# Mutating an antibody Fv against a GFA family protein

The target, a GFA family protein from Cyanophyceae: MKKTYRGSCHCGAVRYEVDLDLSQGTLKCNCSICTKTRAWLTTVQEDAFRLLSGYADLTEYQFNTKTIHHLFCKHCGVRSFGWGEDSESGRFYAIHISCLDDVLLDDLINAPIGYVDGRQDNWKISPIAIQHL

The starting antibody Fv: VH: EVQLVQSGAEVKKPGASVKVSCKASGYGFGFYPIHWVRQAPGQGLEWIGGIYAQSDKTKYRRKFQGRVTMTADTSTSTVYMELSSLRSEDTAVYYCTRGTRFFTSYGFAYWGQGTLVTVSS VL: DVQVTQSPSSLSASVGDRVTITCRSSQSLLDKNGKNKLSWYLHKPGKAPQLLIYGADKLDSGVPDRFSGSGSGTDFTLTISSLQPEDFATYYCLQDWESPYTFGQGTKVEIK

The two are predicted to dock like this:
Amino acid sequence: MKKTYRGSCHCGAVRYEVDLDLSQGTLKCNCSICTKTRAWLTTVQEDAFRLLSGYADLTEYQFNTKTIHHLFCKHCGVRSFGWGEDSESGRFYAIHISCLDDVLLDDLINAPIGYVDGRQDNWKISPIAIQHL
Amino acid sequence: EVQLVQSGAEVKKPGASVKVSCKASGYGFGFYPIHWVRQAPGQGLEWIGGIYAQSDKTKYRRKFQGRVTMTADTSTSTVYMELSSLRSEDTAVYYCTRGTRFFTSYGFAYWGQGTLVTVSS
Amino acid sequence: DVQVTQSPSSLSASVGDRVTITCRSSQSLLDKNGKNKLSWYLHKPGKAPQLLIYGADKLDSGVPDRFSGSGSGTDFTLTISSLQPEDFATYYCLQDWESPYTFGQGTKVEIK
Repeated sequence: MKKTYRGSCHCGAVRYEVDLDLSQGTLKCNCSICTKTRAWLTTVQEDAFRLLSGYADLTEYQFNTKTIHHLFCKHCGVRSFGWGEDSESGRFYAIHISCLDDVLLDDLINAPIGYVDGRQDNWKISPIAIQHL
Repeated sequence: EVQLVQSGAEVKKPGASVKVSCKASGYGFGFYPIHWVRQAPGQGLEWIGGIYAQSDKTKYRRKFQGRVTMTADTSTSTVYMELSSLRSEDTAVYYCTRGTRFFTSYGFAYWGQGTLVTVSS
Repeated sequence: DVQVTQSPSSLSASVGDRVTITCRSSQSLLDKNGKNKLSWYLHKPGKAPQLLIYGADKLDSGVPDRFSGSGSGTDFTLTISSLQPEDFATYYCLQDWESPYTFGQGTKVEIK
């Protein structure tokens, strides 16, 4: 069921709302930044995301082709969301599931997880090893 | 494993409508768009349109605009494509296929088995 | 709208031959992220299309390595290094740079 969730960094400086349905899919990736941050995320289009506060408290990191804006709270270091752009769809937001504040445990347990091989730039095929993700 | 299973063949008269279903499994249904592609006898592949199930956003090829409607039922993980005002040239095999997610470009890797729609008087 | 044009429309070849098919786009398919929005498919009557190559040059899982893709921007090539009996089919390129997504007209590869 689609719901409006509130998300935040750890210290609370960065806060947002997002409309999403966890039962429709989530993602874990083995790429370098996702490995180091143990990312568990989903994505939404721009009209489903609203930053409530903390724009000035974000620091940005980009690497490789600089396609994704990885956003961290400059006070606590938590990456609660990021964004990118796609030629077809325009701007999208990556939502880190662990930073949603009002999610029911059953919704987390039942959320489908797709595993992708970002290390090989292969977004359709599960990596060989997923137990550590 | 990712699977797309389509409804069975249809025979329709000119002017009627057809609604083809595509049931998805093995992945988070709303995470990827579903596209529809057809092939008429003796013709190449033709993209019809696509739908993002989570947002209900659709895009259609202009020649089908006004005759095609794509919908999604997230509770059953099923996409529907309805084509109205059928003509004989709409006789084709209709495929659903799973599209790409943002910033990726891996093409259409997963396809339904196809649904033959025959339009005859 | 982006148009893609394949060449040739058909060809006859023998098992073991090297086959080359080209796809030309009316505009660059290289996106801002450095990705070529071009893929290649094999299609046989009665079966769904099969993805061979994505991102212009990346082999899909389970596709034999006799298939390869090359090119960037507007000019792309599919190569079959040594044609096998199962390779007689129609081949399509697809651009997904922007909607409407467009397939090439197809290249039918027939046994000589």

The target site included a stretch from Q24 to L27, a strand from T42 to Q45, an acidic run around E88, and the hydrophobic I68, F92 and W123. Binder residues are marked heavy or light, unmarked ones belong to the target, and numbering is sequential along each chain. Every structure and binding outcome here was computed, not measured.

## Heavy T104A + light W97Y

Heavy T104 rested against W123, while light W97 touched S87 and hydrogen-bonded to it through its backbone. Carrying both mutations, the binder was predicted to attach about as firmly as before, so the start remained the running best. Alanine still reached W123 and tyrosine kept the backbone bond, suggesting that neither original side chain was essential.

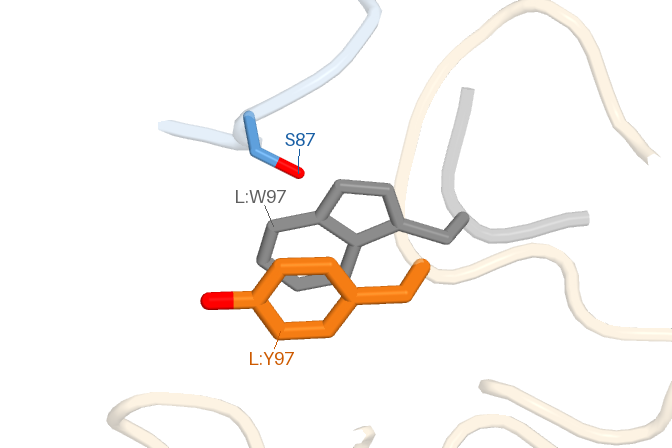
Light W97Y beside S87, with the old side chain gray, the new one orange and the target blue. These views use one predicted model apiece and draw its polar contacts as dashes; the text follows the consensus of the predictions, so the two can differ.

## Heavy G28Q + heavy F31I

Heavy G28 only grazed the target, whereas heavy F31 covered G25, T26, L27 and T42 and shared a backbone hydrogen bond with Q24. With these mutations, recognition was expected to deteriorate. Glutamine reached P112, I113 and G114, but isoleucine lost T42 and the Q24 bond. A branched side chain may have been a poor substitute for a flat ring.

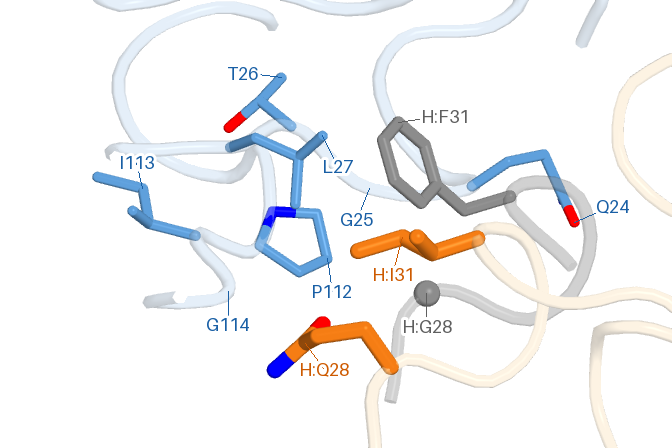
Heavy G28Q + heavy F31I with Q24 to L27 and P112 to G114.

## Heavy G30Q + heavy K57N + heavy F102S + light Y54S

Heavy G30 hydrogen-bonded to Q24, heavy K57 engaged Q45 and D47, and heavy F102 nestled among T43, Q45, S89 and F92. Light Y54 skimmed D121. For this variant, expected binding was far weaker than the running best's. No reliable pose emerged, though removing both an aromatic contact and the D47 salt bridge was plausibly costly.

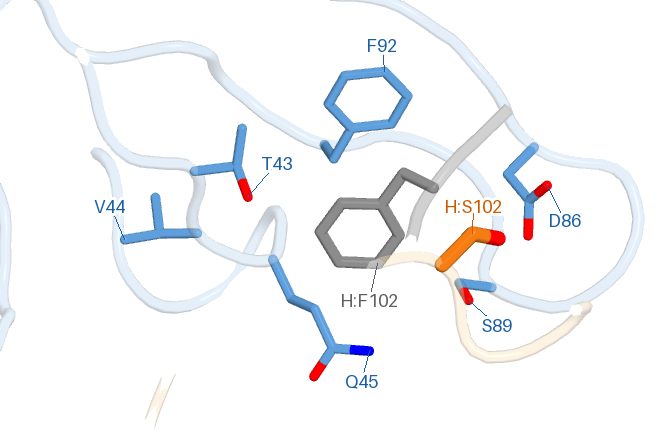
Heavy F102S laid onto the earlier pose, near T43, Q45, S89 and F92.

## Heavy F31M + heavy S55V + heavy Y106V + light W97F

Heavy F31 lay over G25 to L27, heavy S55 hydrogen-bonded to Q45, heavy Y106 met W123 and K124, and light W97 touched S87. Within the binder, these changes decreased predicted affinity. The pose was too uncertain to reveal which mutation mattered.

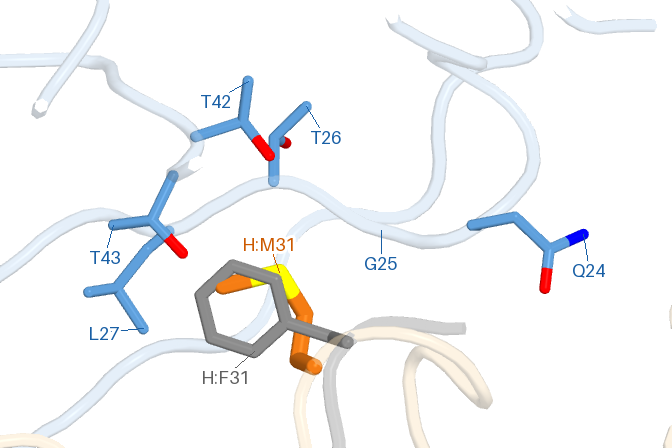
Heavy F31M with Q24 to L27, T42 and T43.

## Heavy G28Y + heavy F31T + heavy K59H + light N33L

Heavy G28 and heavy F31 sat by G25, heavy K59 formed a salt bridge with E88, and light N33 leaned on T67. In this binder, the mutations sharply reduced modelled binding. New contacts could not be placed with confidence, but losing the phenyl ring or the lysine's charge may have contributed.

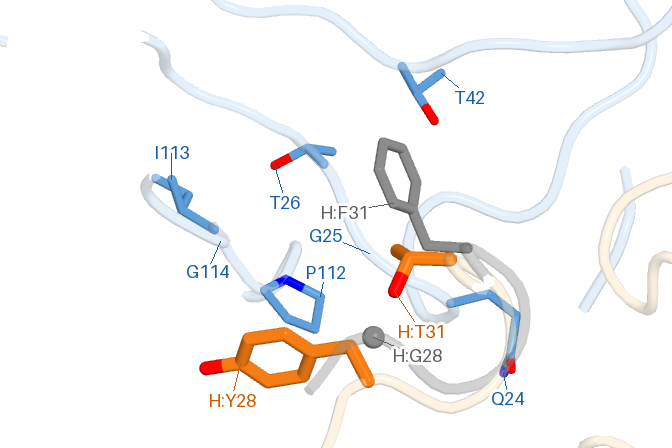
Heavy G28Y + heavy F31T near Q24 to T26 and P112 to G114.

## Heavy F108W + light S99K

Heavy F108 had no lasting target contact, and light S99 hydrogen-bonded to E88. The predicted effect of the pair was favorable, and this variant became the running best.

The lysine formed a salt bridge with E88 and bonded to its backbone. The pose shifted, bringing heavy P33 and heavy H35 onto E88 while heavy K59 lost its bonds there. Charge pairing was a likely benefit, although the tryptophan, still off the target, could have helped by reshaping CDR-H3.

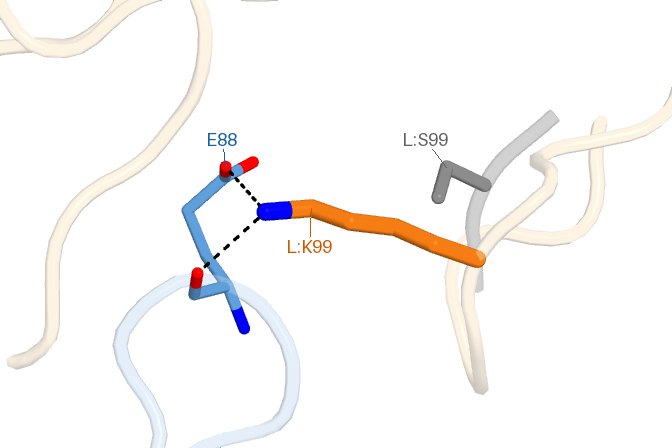
Light S99K beside E88.

## Heavy T100S + light N33Y

Heavy T100 brushed E88, while light N33 now hydrogen-bonded to T67 and the E85 backbone. Carrying these mutations, the binder was predicted to attach less firmly. Tyrosine spread across K66, T67 and E85 but gave up the T67 hydrogen bond, and serine stayed marginal. Extra packing perhaps failed to repay the lost polar contact.

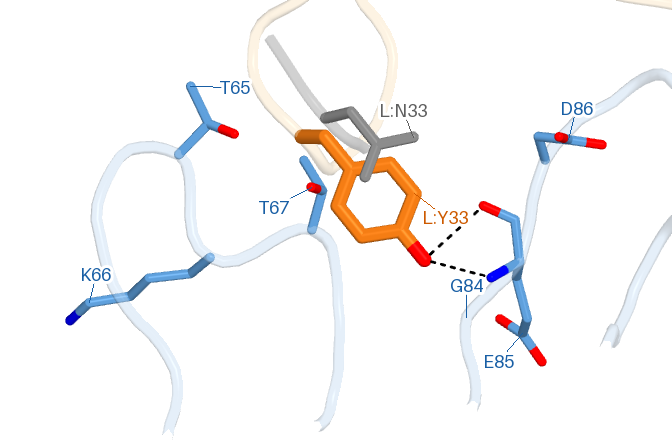
Light N33Y with K66, T67 and E85.

## Heavy R101L + heavy F102L

Heavy R101 hydrogen-bonded to T43, and heavy F102, in the shifted pose, contacted I68, D86 and F92. With leucine at both positions, recognition was expected to worsen. Heavy L101 scarcely reached the target, heavy L102 settled against T43 and F92, and light K99 lost its E88 salt bridge. The missing polar bonds were a plausible cause.

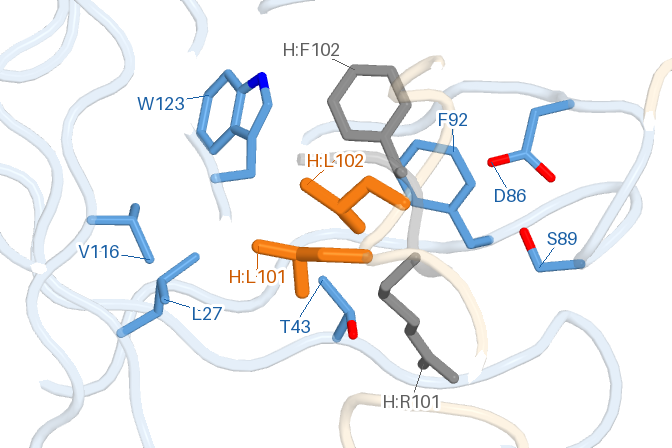
Heavy R101L + heavy F102L among T43, D86, F92 and W123.

## Heavy F31N + heavy F102H + heavy F103S + heavy Y106R

Heavy F31 and heavy F103 both touched L27, heavy F102 lay against I68 and F92, and heavy Y106 met K124. For this variant, expected binding fell far below the running best's, and no dependable pose was found. Making so many aromatic positions polar probably stripped away hydrophobic packing, and arginine may also have repelled K124.

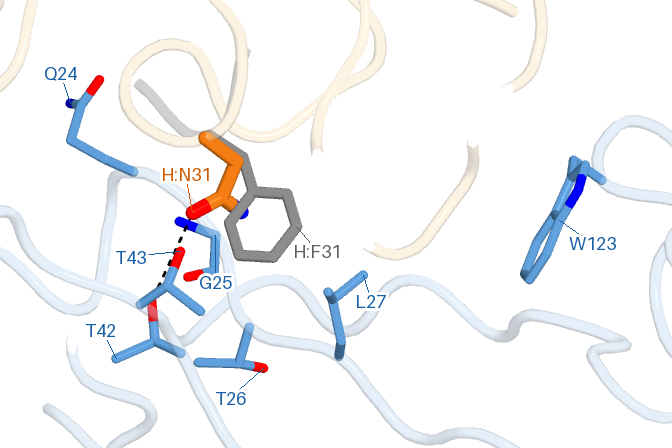
Heavy F31N near G25, L27 and T42.

## Heavy T100I + light W97L

Heavy T100 and light W97 made only glancing contact with E88 and S87, respectively. Changing both lowered the binder's computed affinity. The replacements stayed just as peripheral, but heavy R101 lost its bond to the T43 backbone and heavy F103 left L41. Other contacts formed at T43, so the cause was unclear and possibly indirect.

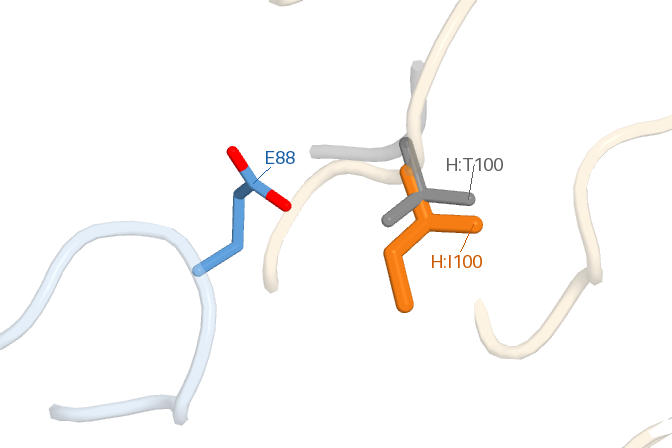
Heavy T100I beside E88.

## Heavy G28F + heavy Y106I

Heavy G28 hovered near Q24, G25 and W123, while heavy Y106 pressed on K124. In this binder, the pair boosted predicted binding and joined heavy F108W + light S99K in the running best.

Phenylalanine spanned G25, P112, I113 and G114, whereas isoleucine merely grazed D121. The ring probably helped by covering surface that glycine left bare, since proline and isoleucine offer nonpolar faces and glycines allow a close approach. Neither mutation was tried alone, however.

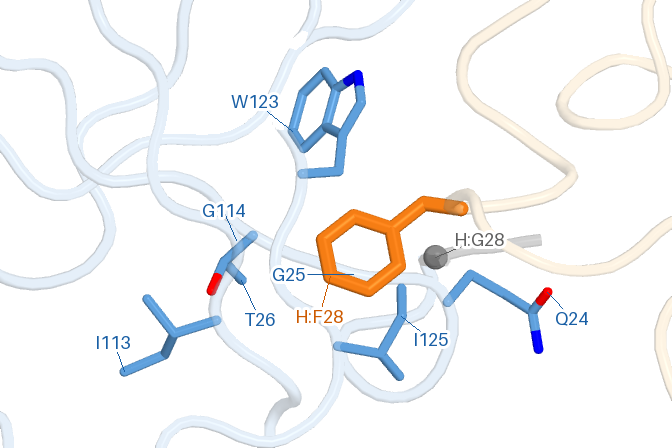
Heavy G28F with G25, I113 and G114.

## Heavy G26N + heavy Y32K + light K32Y + light Y101H

Heavy G26 and heavy Y32 had little or no target contact. Light K32 formed a salt bridge with E85, and light Y101 touched and hydrogen-bonded to E88. The modelled effect of the mutations was unfavorable. Heavy K32 paired with E88, but both light-chain interactions faded, and a pose shift pulled heavy F28 off P112 and I113. The new salt bridge apparently could not compensate.

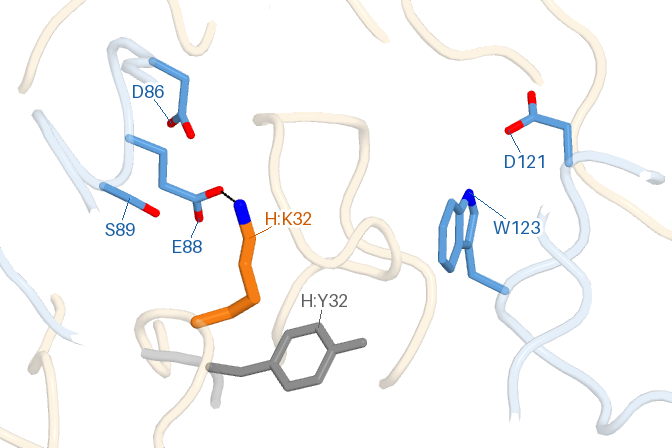
Heavy Y32K near D86, E88 and W123.

## Heavy F28Q + heavy Y52S + heavy F102V + heavy F103H

Heavy F28 covered P112 to G114, heavy Y52 met Q45, heavy F102 contacted T67, I68, D86 and F92, and heavy F103 touched T43. Carrying these mutations, the binder was predicted to attach far less firmly. Glutamine bonded to the T26 and I113 backbones and valine met T43 and F92, but serine and histidine hardly engaged. The new hydrogen bonds seemed worth less than the lost aromatic packing.

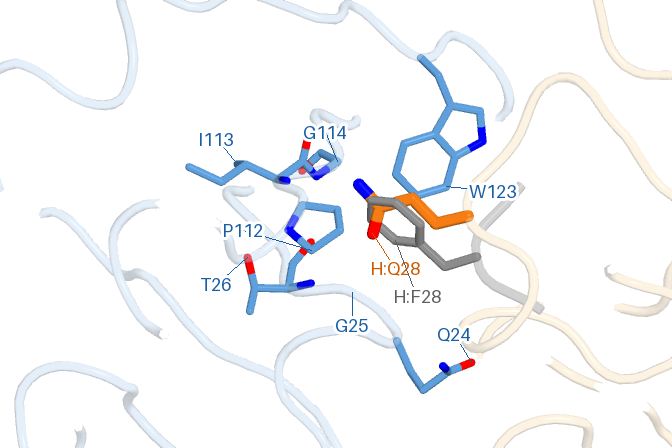
Heavy F28Q with T26 and P112 to G114.

## Heavy Y52I + heavy R101L

Heavy Y52 rested on Q45, and heavy R101 hydrogen-bonded to T43. With both replaced, recognition was expected to continue essentially unaltered, and the running best stood. Isoleucine kept the Q45 contact, while leucine let go of T43. The arginine's bond thus looked dispensable here, perhaps offset by new packing elsewhere on T42, Q45 and W123.

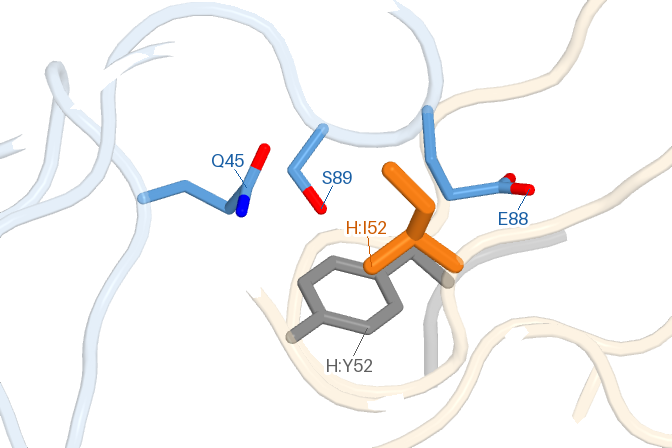
Heavy Y52I near Q45, E88 and S89.

## Heavy F31H + heavy Y52I + heavy F102L + light Y101F

Heavy F31 lay along G25 to L27, heavy Y52 touched Q45, heavy F102 sat against T67, I68, D86 and F92, and light Y101 hydrogen-bonded to E88. For this variant, expected binding was stronger than the running best's, and all four mutations were kept.

Histidine hydrogen-bonded to T43 and the G25 backbone. Isoleucine contacted Q45 and S89, leucine met T43, and light F101 lay against S87 and E88, while heavy T100 gained hydrogen bonds to E88. Histidine may have suited this polar spot by keeping a flat ring while adding bonding groups, but the gain belonged to the whole set.

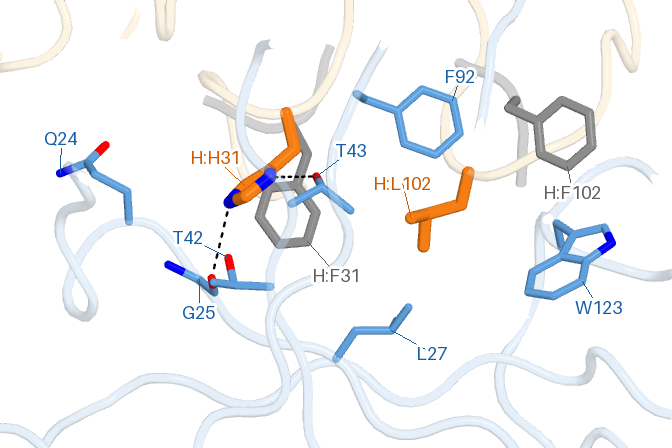
Heavy F31H + heavy F102L with G25, T43 and F92.

## The resulting design

This last variant was the best overall, with predicted binding far stronger than the start's. It carried heavy G28F + F31H + Y52I + F102L + Y106I + F108W and light S99K + Y101F.

Its sequence: VH: EVQLVQSGAEVKKPGASVKVSCKASGYFFGHYPIHWVRQAPGQGLEWIGGIIAQSDKTKYRRKFQGRVTMTADTSTSTVYMELSSLRSEDTAVYYCTRGTRLFTSIGWAYWGQGTLVTVSS VL: DVQVTQSPSSLSASVGDRVTITCRSSQSLLDKNGKNKLSWYLHKPGKAPQLLIYGADKLDSGVPDRFSGSGSGTDFTLTISSLQPEDFATYYCLQDWEKPFTFGQGTKVEIK

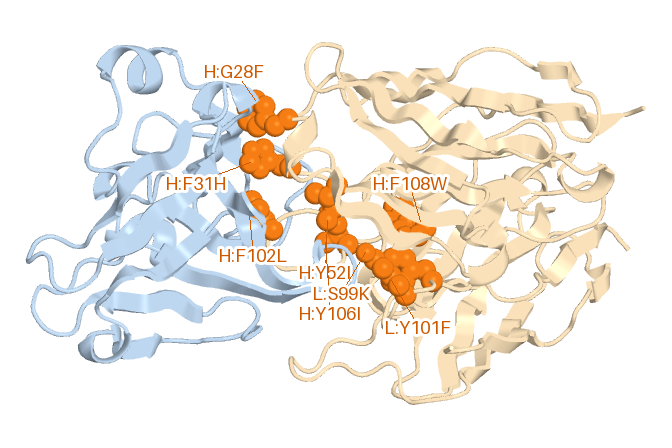
The whole final complex, with the target pale blue, the binder pale orange and side chains that differ from the start as orange spheres.

## What this target wanted

The predictions favored hydrophobic packing alongside a well-surrounded E88, although mutations always came in groups, so individual roles remained inferences. Phenylalanine suited heavy 28, over P112 to G114, and heavy 103, which ended among T67, I68, F92 and W123. Heavy 31 did best with a ring, either phenylalanine or histidine. Isoleucine sufficed at heavy 52 and heavy 106, while leucine at heavy 102 appeared in both a gain and a loss.

Around E88, the favored arrangement combined lysine at light 99, hydrogen bonds from heavy H35 and heavy T100, and a phenyl ring at light 101. Salt bridges from light K32 to E85 and from light D60 to K124 completed the charge matching.

The predictions argued against replacing heavy T100 or light N33, or removing the ring at heavy 31. Above all, they discouraged swapping interface phenylalanines for polar side chains without a ring, a change shared by every variant with a large predicted loss.